The antibody fragment studied here covers a helix and the following glycine- and proline-rich loop on a ribonuclease from Mycobacteriaceae. Every structure and every change in binding described below comes from computation, not experiment.

Target: MRMLMATALMCGLIVGCTPAGECSLAKLPPEVAATVDLIEAGGPFPHPRNDGTTFGNYEGRLPAHERGYYREYTVPTPGLRHRGTRRIVAGGDPPDFYYTDDHYESFCQIGIA

Starting design: VH: QVQLQQSGSEMARPGASVKLPCKASGDSFDGINLHWVKQRHGHGPEWIGNIVAVLNFYNYAEKFKNKVTLTVDRSSRTVYMHLSRLTSEDSAVYYCTRPKKYRSLAYWGQGTSLTVSS VL: DILMTQTPLSLPVSLGDQASISCRSSQNLLRSGGHNSLEWYLQRPGQSPKLLIYKASRRVSGVPDRFSGSGSGTDFTLKISRVEAEDLGIYYCFQDYSTTFTFGGGTKLEIK

The two are predicted to dock like this:
């Protein structure tokens, strides 16, 4: 949605609207920052069959883009034998990074480090 | 500015095990991505594997999966490469190295010379 | 595993000569972003390998512009326009395309 109006300033019809959630690497688990570093390095990744594969964004929780724009990456959870629910989705060049700890149900955009 | 400190030389007997340290210093982050490379005298280097300790991620070349184990002491910022069941083929210089940006191995330790002999 | 083949194995030169070193990979190293996952390293006698070129053609800061890398896909070349004494040693190409990495066998640049 977005935008409806060409009003250069609107939030016009919705009083009190706020930007979507941002998060700071400093306040996230240390595994998040290490995973961002791997993404920027291009790997290798802990789960090579899953990491770097296309994220479809079918639920529309992230800004809309063509197929293949978003890639998903596992953020390891200490102590789990499986991939868990933590992910980073990256898109663009340079990439924007979005973090989820609930298996894509909600995201925060990782702010400037 | 990242410095990788290795021991200079190590000696061991065939059949024994050895533990080679690589200590990171400087402005490196605790989630360091550290790689190891083997180079026998007169031969080209061979990539052994890498560790990202904060992710509990250990990645080894197939040739080394049953020879090498990587461990970390995060408090001392030291990675150890354990070599087991040593033979004369394990006599080599072992480098630790890491990327700065991209996968390229930009920072290198001075190498540890391992000699395996009776 | 991706095999990396270098030619020649030994390259004798006089100082001031142009030198050209070839590297061929068994698989395509070009990533979807348009960059090749290939590096060149120089190892001088008694020293650790030193990274010279990354992404096939990008010089590391401080590497003289007489070094140039070129090529794409499976065929790559390192050229030295005017060889100096500090350039002598063994050159290795290196792929970091896959989950495991490999070096080429090396090319020794030495005085005639």
């Amino acid at each position: 949605m977005r935008m409806l109006m060409a009003t250069a300033l609107m939030c016009g019809l919705i009083v009190g609207c706020t930007p979507a959630g941002e998060c700071s690497l400093a306040k996230l688990p240390p595994e998040v920052a290490a995973t961002v570093d791997l993404i920027e390095a291009g790997g290798p990744f802990p789960h090579p069959r899953n990491d770097g594969t296309t994220f479809g964004n079918y639920e529309g929780r992230l800004p809309a883009h063509e197929r293949g724009y978003y890639r998903e990456y596992t953020v390891p959870t200490p102590g789990l034998r499986h991939r868990g629910t933590r992910r980073i989705v990256a898109g663009g060049d340079p990439p924007d990074f979005y973090y989820t700890d609930d298996h894509y149900e909600s995201f925060c955009q990782i702010g400037i480090a | 500015q990242v410095q990788l400190q290795q021991s200079g030389s190590e000696m061991a007997r065939p059949g024994a095990s050895v533990k080679l340290p690589c200590k990171a210093s400087g402005d490196s982050f605790d989630g360091i991505n550290l790689h190891w490379v083997k180079q026998r005298h007169g031969h080209g280097p061979e990539w052994i594997g890498n560790i990202v300790a904060v992710l509990n991620f250990y990645n080894y070349a197939e040739k080394f999966k049953n020879k090498v184990t990587l461990t970390v002491d995060r408090s001392s910022r030291t990675v150890y490469m354990h070599l087991s069941r040593l033979t004369s083929e394990d006599s080599a210089v072992y480098y630790c190295t890491r990327p700065k940006k991209y996968r390229s191995l930009a920072y290198w330790g001075q190498g540890t010379s391992l000699t395996v002999s009776s | 595993d991706i095999l990396m083949t270098q030619t020649p194995l030994s390259l004798p030169v006089s100082l001031g000569d142009q030198a050209s070193i070839s590297c061929r990979s068994s698989q395509n190293l070009l990533r979807s972003g348009g960059h090749n996952s290939l590096e060149w390293y120089l190892q001088r006698p008694g020293q650790s390998p030193k990274l010279l070129i990354y992404k096939a053609s990008r010089r590391v800061s401080g590497v003289p512009d007489r070094f140039s890398g070129s090529g794409s896909g499976t065929d790559f070349t390192l050229k030295i326009s005017r060889v100096e004494a500090e350039d002598l040693g063994i050159y290795y190409c290196f792929q970091d395309y896959s989950t495991t990495f490999t070096f080429g066998g090396g090319t020794k640049l030495e005085i005639k």

Residues are numbered sequentially along each chain, without a standard antibody scheme. Binder residues are marked heavy-chain or light-chain; unmarked residues belong to the target.

The first mutant carries light-chain F101W, replacing a CDR-L3 phenylalanine that rests against Pro44. Predicted affinity rises sharply, and this mutant becomes the current lead. The tryptophan covers both Gly43 and Pro44, probably because its broad ring can lie where glycine leaves the backbone exposed. CDR-H3 also adjusts: heavy-chain Arg103 releases Gly42 and cedes its backbone hydrogen bond with Ala41 to heavy-chain Lys101.

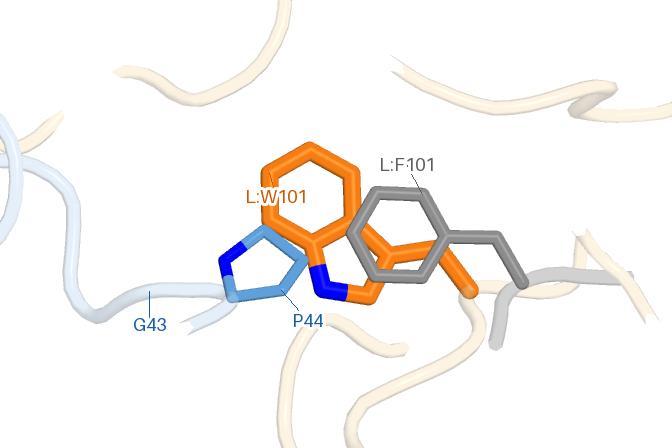
Light-chain F101W beside Gly43 and Pro44, with the old side chain gray, the new one orange and target residues blue. In every panel, a dashed line is a polar contact in that particular model; a bond that most other predictions lack is treated as absent in the text.

Heavy-chain V52T, L55I, F57L and N59L come together in CDR-H2. The original leucine contacts Glu31, Ala34, Leu38 and Pro76, and the phenylalanine spans Pro44, Phe45 and Pro46, while the valine and asparagine only graze the target. The mutant greatly underperforms in silico and has no reliable bound structure. Reshaping these side chains may spoil a close fit, but no single edit can be blamed.

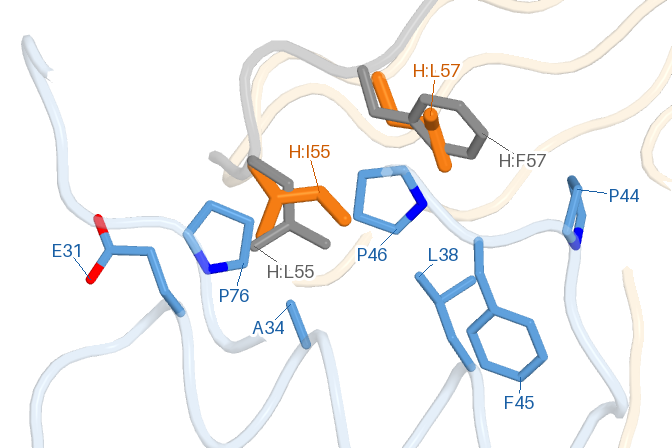
Heavy-chain L55I and F57L near Ala34, Leu38, Phe45 and Pro46.

Heavy-chain N33R replaces a CDR-H1 asparagine that brushes Leu38 in the current lead. Predicted binding is much weaker, and the binder cannot be placed with confidence. A long, charged arginine probably fits poorly so near the helix's nonpolar face.

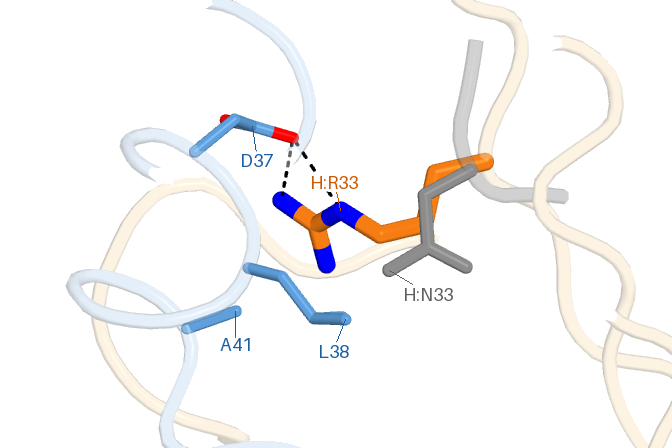
Heavy-chain N33R with Asp37, Leu38 and Ala41.

Light-chain G33N and T99D change a CDR-L1 glycine with no stable contact and a CDR-L3 threonine lying against Pro48. The pair is predicted to improve binding, and both edits are carried forward. The asparagine makes no stable contact either, and the aspartate only skims Pro44 and Pro48, so the contacts do not explain the gain.

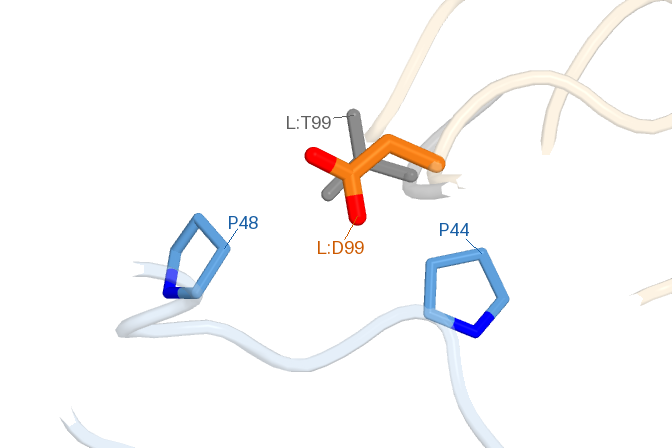
Light-chain T99D near Pro44 and Pro48.

The next mutant combines heavy-chain G31D, P99G and Y102V with light-chain R31S. Beforehand, the glycine grazes Ala34 and Asp37, the CDR-H3 proline and tyrosine meet Ala41 and Glu40 respectively, and the arginine hydrogen-bonds to the Gly42 backbone. Predicted affinity falls. The new glycine and serine lose their predecessors' contacts, although the valine forms a backbone hydrogen bond with Glu40. The aspartate reaches Ala34 but sits close to Asp37, so charge repulsion may add to the cost.

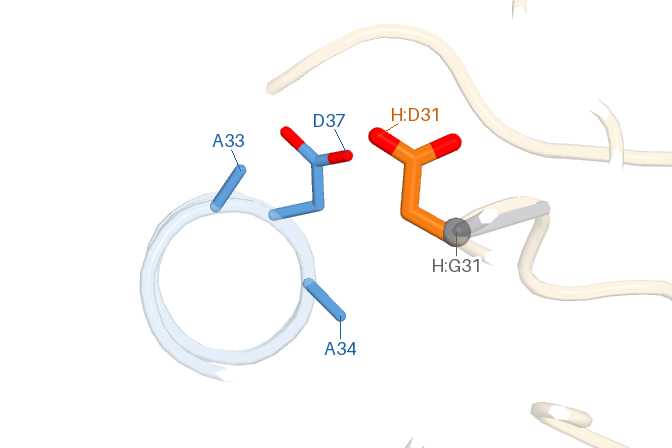
Heavy-chain G31D beside Ala33, Ala34 and Asp37.

Heavy-chain G31T, A53P and A106Y arrive with light-chain H35N. The same glycine is replaced, along with two alanines lacking stable contacts and a CDR-L1 histidine that hydrogen-bonds to Asp93. This mutant outperforms the current lead in silico and takes its place. The threonine settles against Pro30 and Ala34, the asparagine keeps the Asp93 bond, and the other new residues stay unengaged. Heavy-chain Tyr102 now reaches Pro95, heavy-chain Ser104 bonds to the Ala41 backbone, and heavy-chain Lys101 trades its Glu40 salt bridge for packing. The threonine plausibly helps by adding contact without charge, though its effect is not isolated.

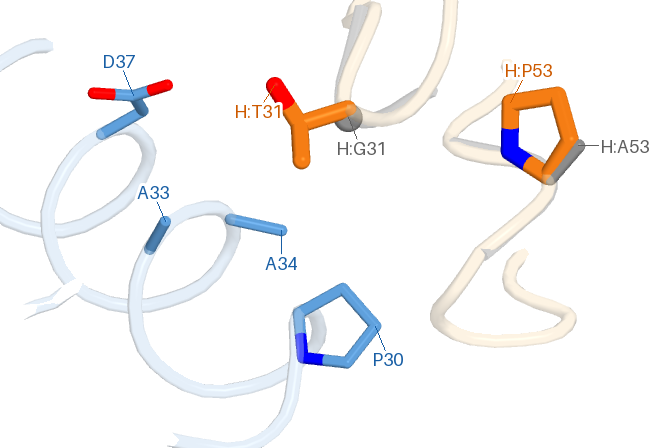
Heavy-chain G31T and A53P with Pro30, Ala33, Ala34 and Asp37.

Heavy-chain F57A removes the ring spanning Pro44, Phe45 and Pro46. The edit is expected to hurt binding. Alanine scarcely reaches Pro46, and a new contact between heavy-chain Asn59 and Pro44 apparently cannot compensate. Aromatic faces pack well against proline rings, which likely explains the preference.

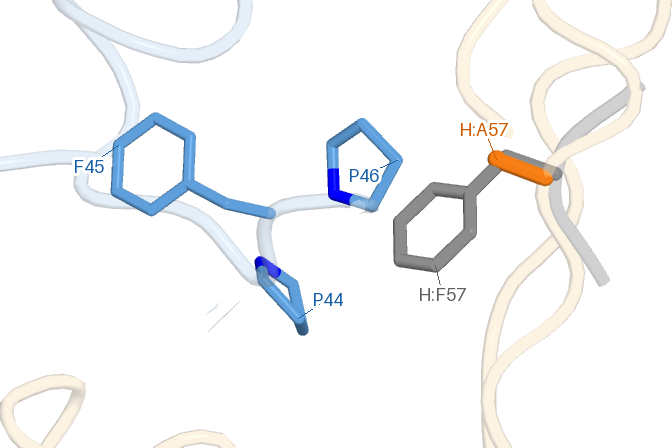
Heavy-chain F57A beside Pro44, Phe45 and Pro46.

Heavy-chain L55E changes the leucine seated among Glu31, Ala34, Leu38 and Pro76. Predicted affinity falls steeply, and no dependable complex emerges. Glutamate would probably bury a charge in a mostly nonpolar patch while repelling Glu31.

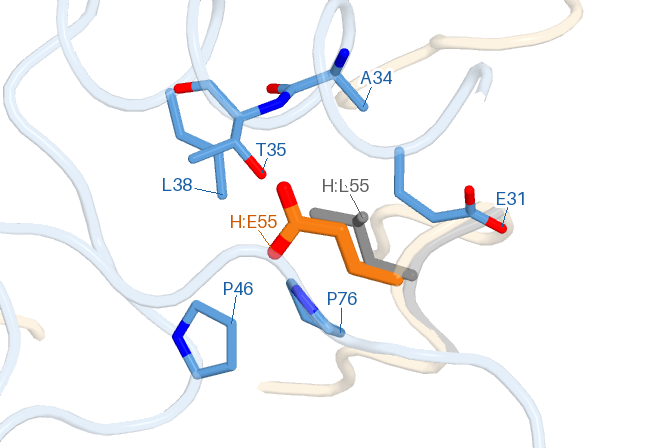
Heavy-chain L55E, laid onto the earlier design's pose, near Glu31, Ala34, Leu38 and Pro76.

Another mutant joins heavy-chain F57L and Y102P to light-chain K55G and D96S. The phenylalanine covers Pro44 through Pro46, and the tyrosine contacts Glu40 and Pro95, with a backbone hydrogen bond to the former. The lysine forms a salt bridge with Asp93, and the aspartate grazes Ala41 and Gly42. Together the edits are predicted to impair binding. Leucine retains only Pro46, the Asp93 bridge disappears, and proline, which has no backbone amide hydrogen, loses the Glu40 bond. Hydrogen bonds to Ala41 also go, so the cost is probably shared.

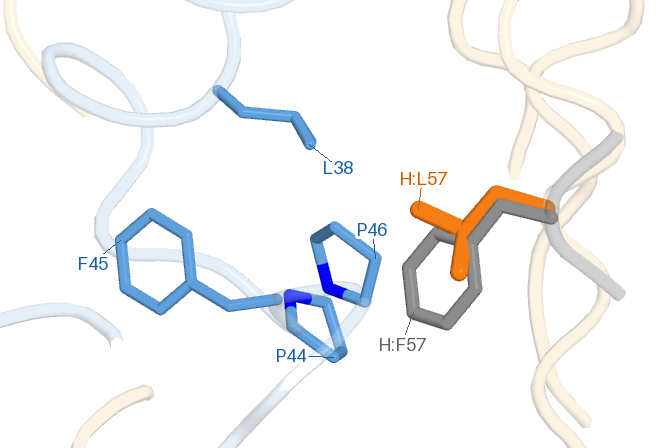
Heavy-chain F57L with Leu38, Pro44, Phe45 and Pro46.

Light-chain S32G removes a CDR-L1 serine that hydrogen-bonds to Arg71. Predicted binding is essentially unchanged, and the current lead stays. Glycine loses the bond, suggesting that it contributes little, perhaps because water can substitute.

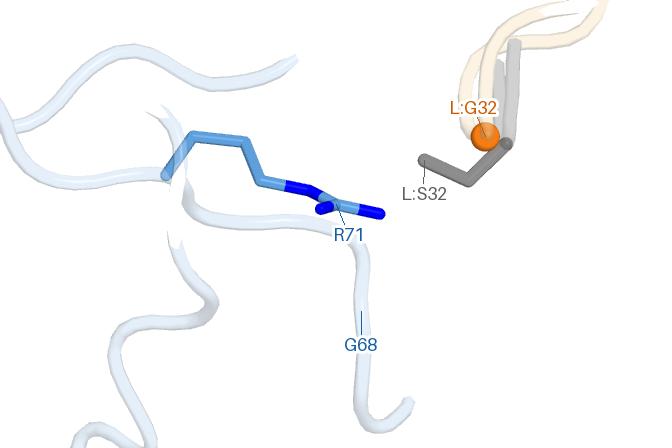
Light-chain S32G near Gly68 and Arg71.

Light-chain D96N neutralizes the CDR-L3 aspartate that skims Ala41 and Gly42. Predicted affinity holds about level, and the edit is not kept. Asparagine gains a hydrogen bond to the Ala41 backbone, which may only repay the cost of displacing water.

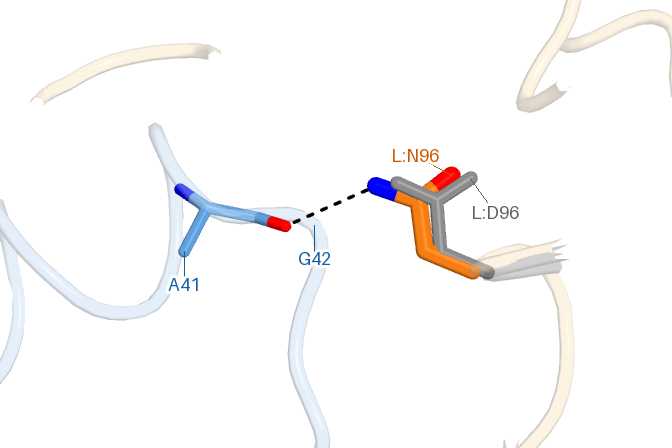
Light-chain D96N beside Ala41 and Gly42.

Heavy-chain V54Q and light-chain W101A replace the valine against Pro30 and Glu31 and the tryptophan over Gly43 and Pro44. Predicted binding is far weaker. Glutamine meets Ala34 instead, alanine makes no lasting contact, and interactions with Ala41, Asp93 and Pro95 are lost elsewhere. Removing nonpolar packing at both helix and loop likely loosens the wider interface.

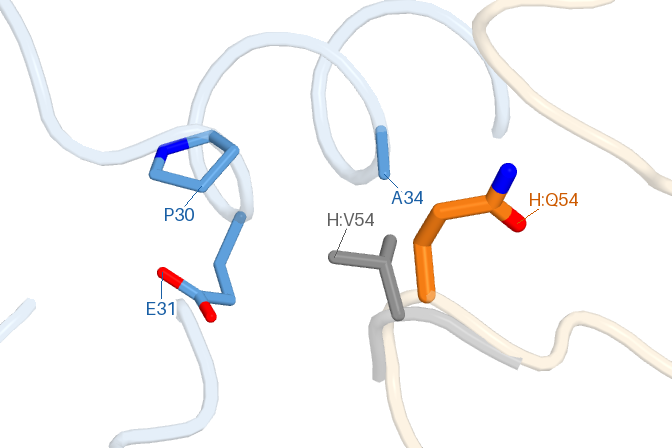
Heavy-chain V54Q with Pro30, Glu31 and Ala34.

Heavy-chain T31S, V52I and Y102H accompany light-chain S32A. In the current lead, the threonine touches Pro30 and Ala34, the valine brushes Ala34 and Leu38, the tyrosine meets Glu40 and Pro95, and the serine bonds to Arg71. The mutant underperforms in silico. Isoleucine gains Leu38 as heavy-chain Leu55 loses it, serine gives up Pro30, histidine gives up Pro95, and the Arg71 bond disappears. Small packing losses probably accumulate.

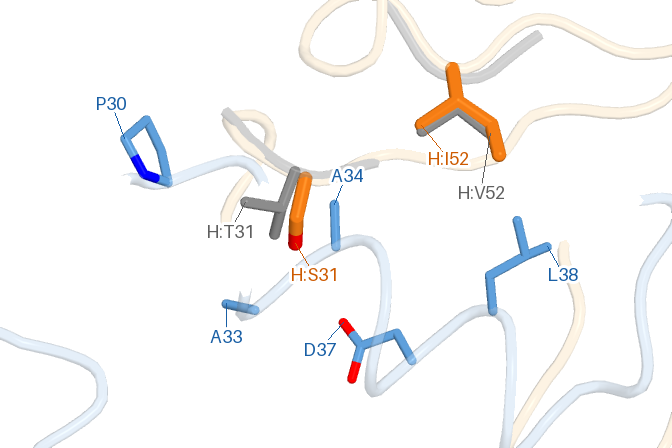
Heavy-chain T31S and V52I near Pro30, Ala34 and Leu38.

Heavy-chain N33D and light-chain S32T alter the asparagine grazing Leu38 and the serine bonded to Arg71. This pair is expected to hurt binding. Threonine preserves the bond, while aspartate presses against Leu38. Heavy-chain Leu55 loses Leu38, and heavy-chain Lys101 loses its Ala41 backbone bond while regaining the Glu40 salt bridge. The charge beside Leu38 is the likelier cause, though it is not tested alone.

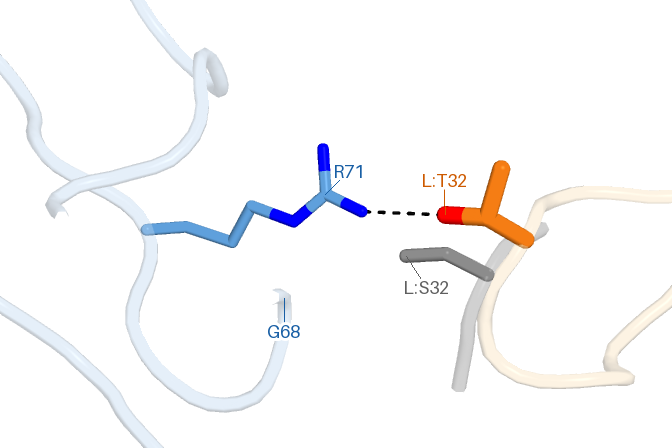
Light-chain S32T near Gly68 and Arg71.

Heavy-chain N33A, P99D and S104A are combined with light-chain W101F. The asparagine brushes Leu38, the proline rests on Ala41, the serine bonds to the Ala41 backbone, and the tryptophan covers Gly43 and Pro44. Predicted affinity falls sharply. The binder shifts, none of the new heavy-chain residues holds a contact, and phenylalanine only skims Pro44. The grip on Ala41 through Pro44 seems to weaken at several points at once.

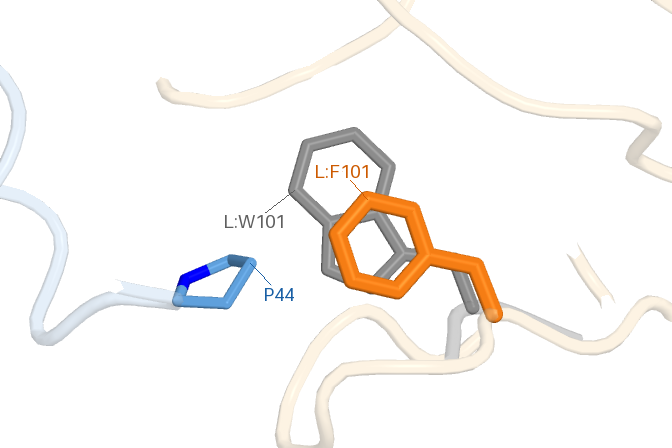
Light-chain W101F beside Pro44, with the old binder laid onto the new pose.

The best design overall carries heavy-chain G31T, A53P and A106Y and light-chain G33N, H35N, T99D and F101W. Its interface is modelled with confidence, and its predicted binding is much stronger than that of the starting design.

Final design: VH: QVQLQQSGSEMARPGASVKLPCKASGDSFDTINLHWVKQRHGHGPEWIGNIVPVLNFYNYAEKFKNKVTLTVDRSSRTVYMHLSRLTSEDSAVYYCTRPKKYRSLYYWGQGTSLTVSS VL: DILMTQTPLSLPVSLGDQASISCRSSQNLLRSNGNNSLEWYLQRPGQSPKLLIYKASRRVSGVPDRFSGSGSGTDFTLKISRVEAEDLGIYYCFQDYSDTWTFGGGTKLEIK

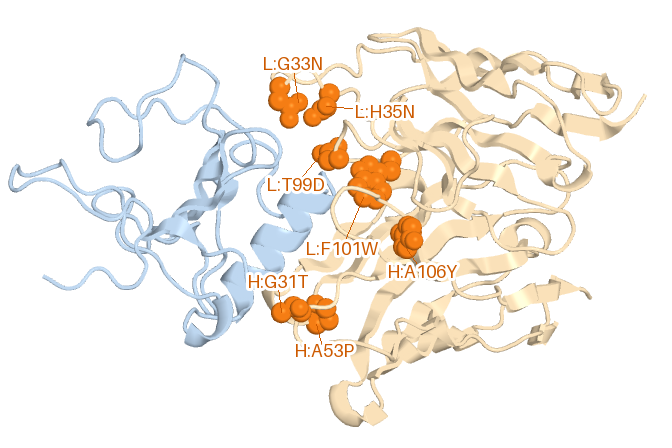
The final complex, with the target pale blue, the binder pale orange and side chains that differ from the start as orange spheres.

Against this target, the predictions favor large aromatic rings on the loop: tryptophan at light-chain 101 over Gly43 and Pro44, and phenylalanine at heavy-chain 57 across Pro44 through Pro46. On the helix they favor uncharged side chains, notably leucine at heavy-chain 55 and, on evidence from combined edits, valine at heavy-chain 54 and threonine at heavy-chain 31. Heavy-chain Pro99, Lys101, Tyr102 and Ser104 hold Glu40 and Ala41 through packing and hydrogen bonds to the backbone, while light-chain Asn35, Lys55 and Arg58 give Asp93 polar and positive partners. Single hydrogen bonds at light-chain 32 and 96 make little predicted difference. The predictions argue against shrinking the aromatic rings, disturbing the CDR-H3 contacts, or placing charge against the helix at heavy-chain 33, 55 or possibly 31.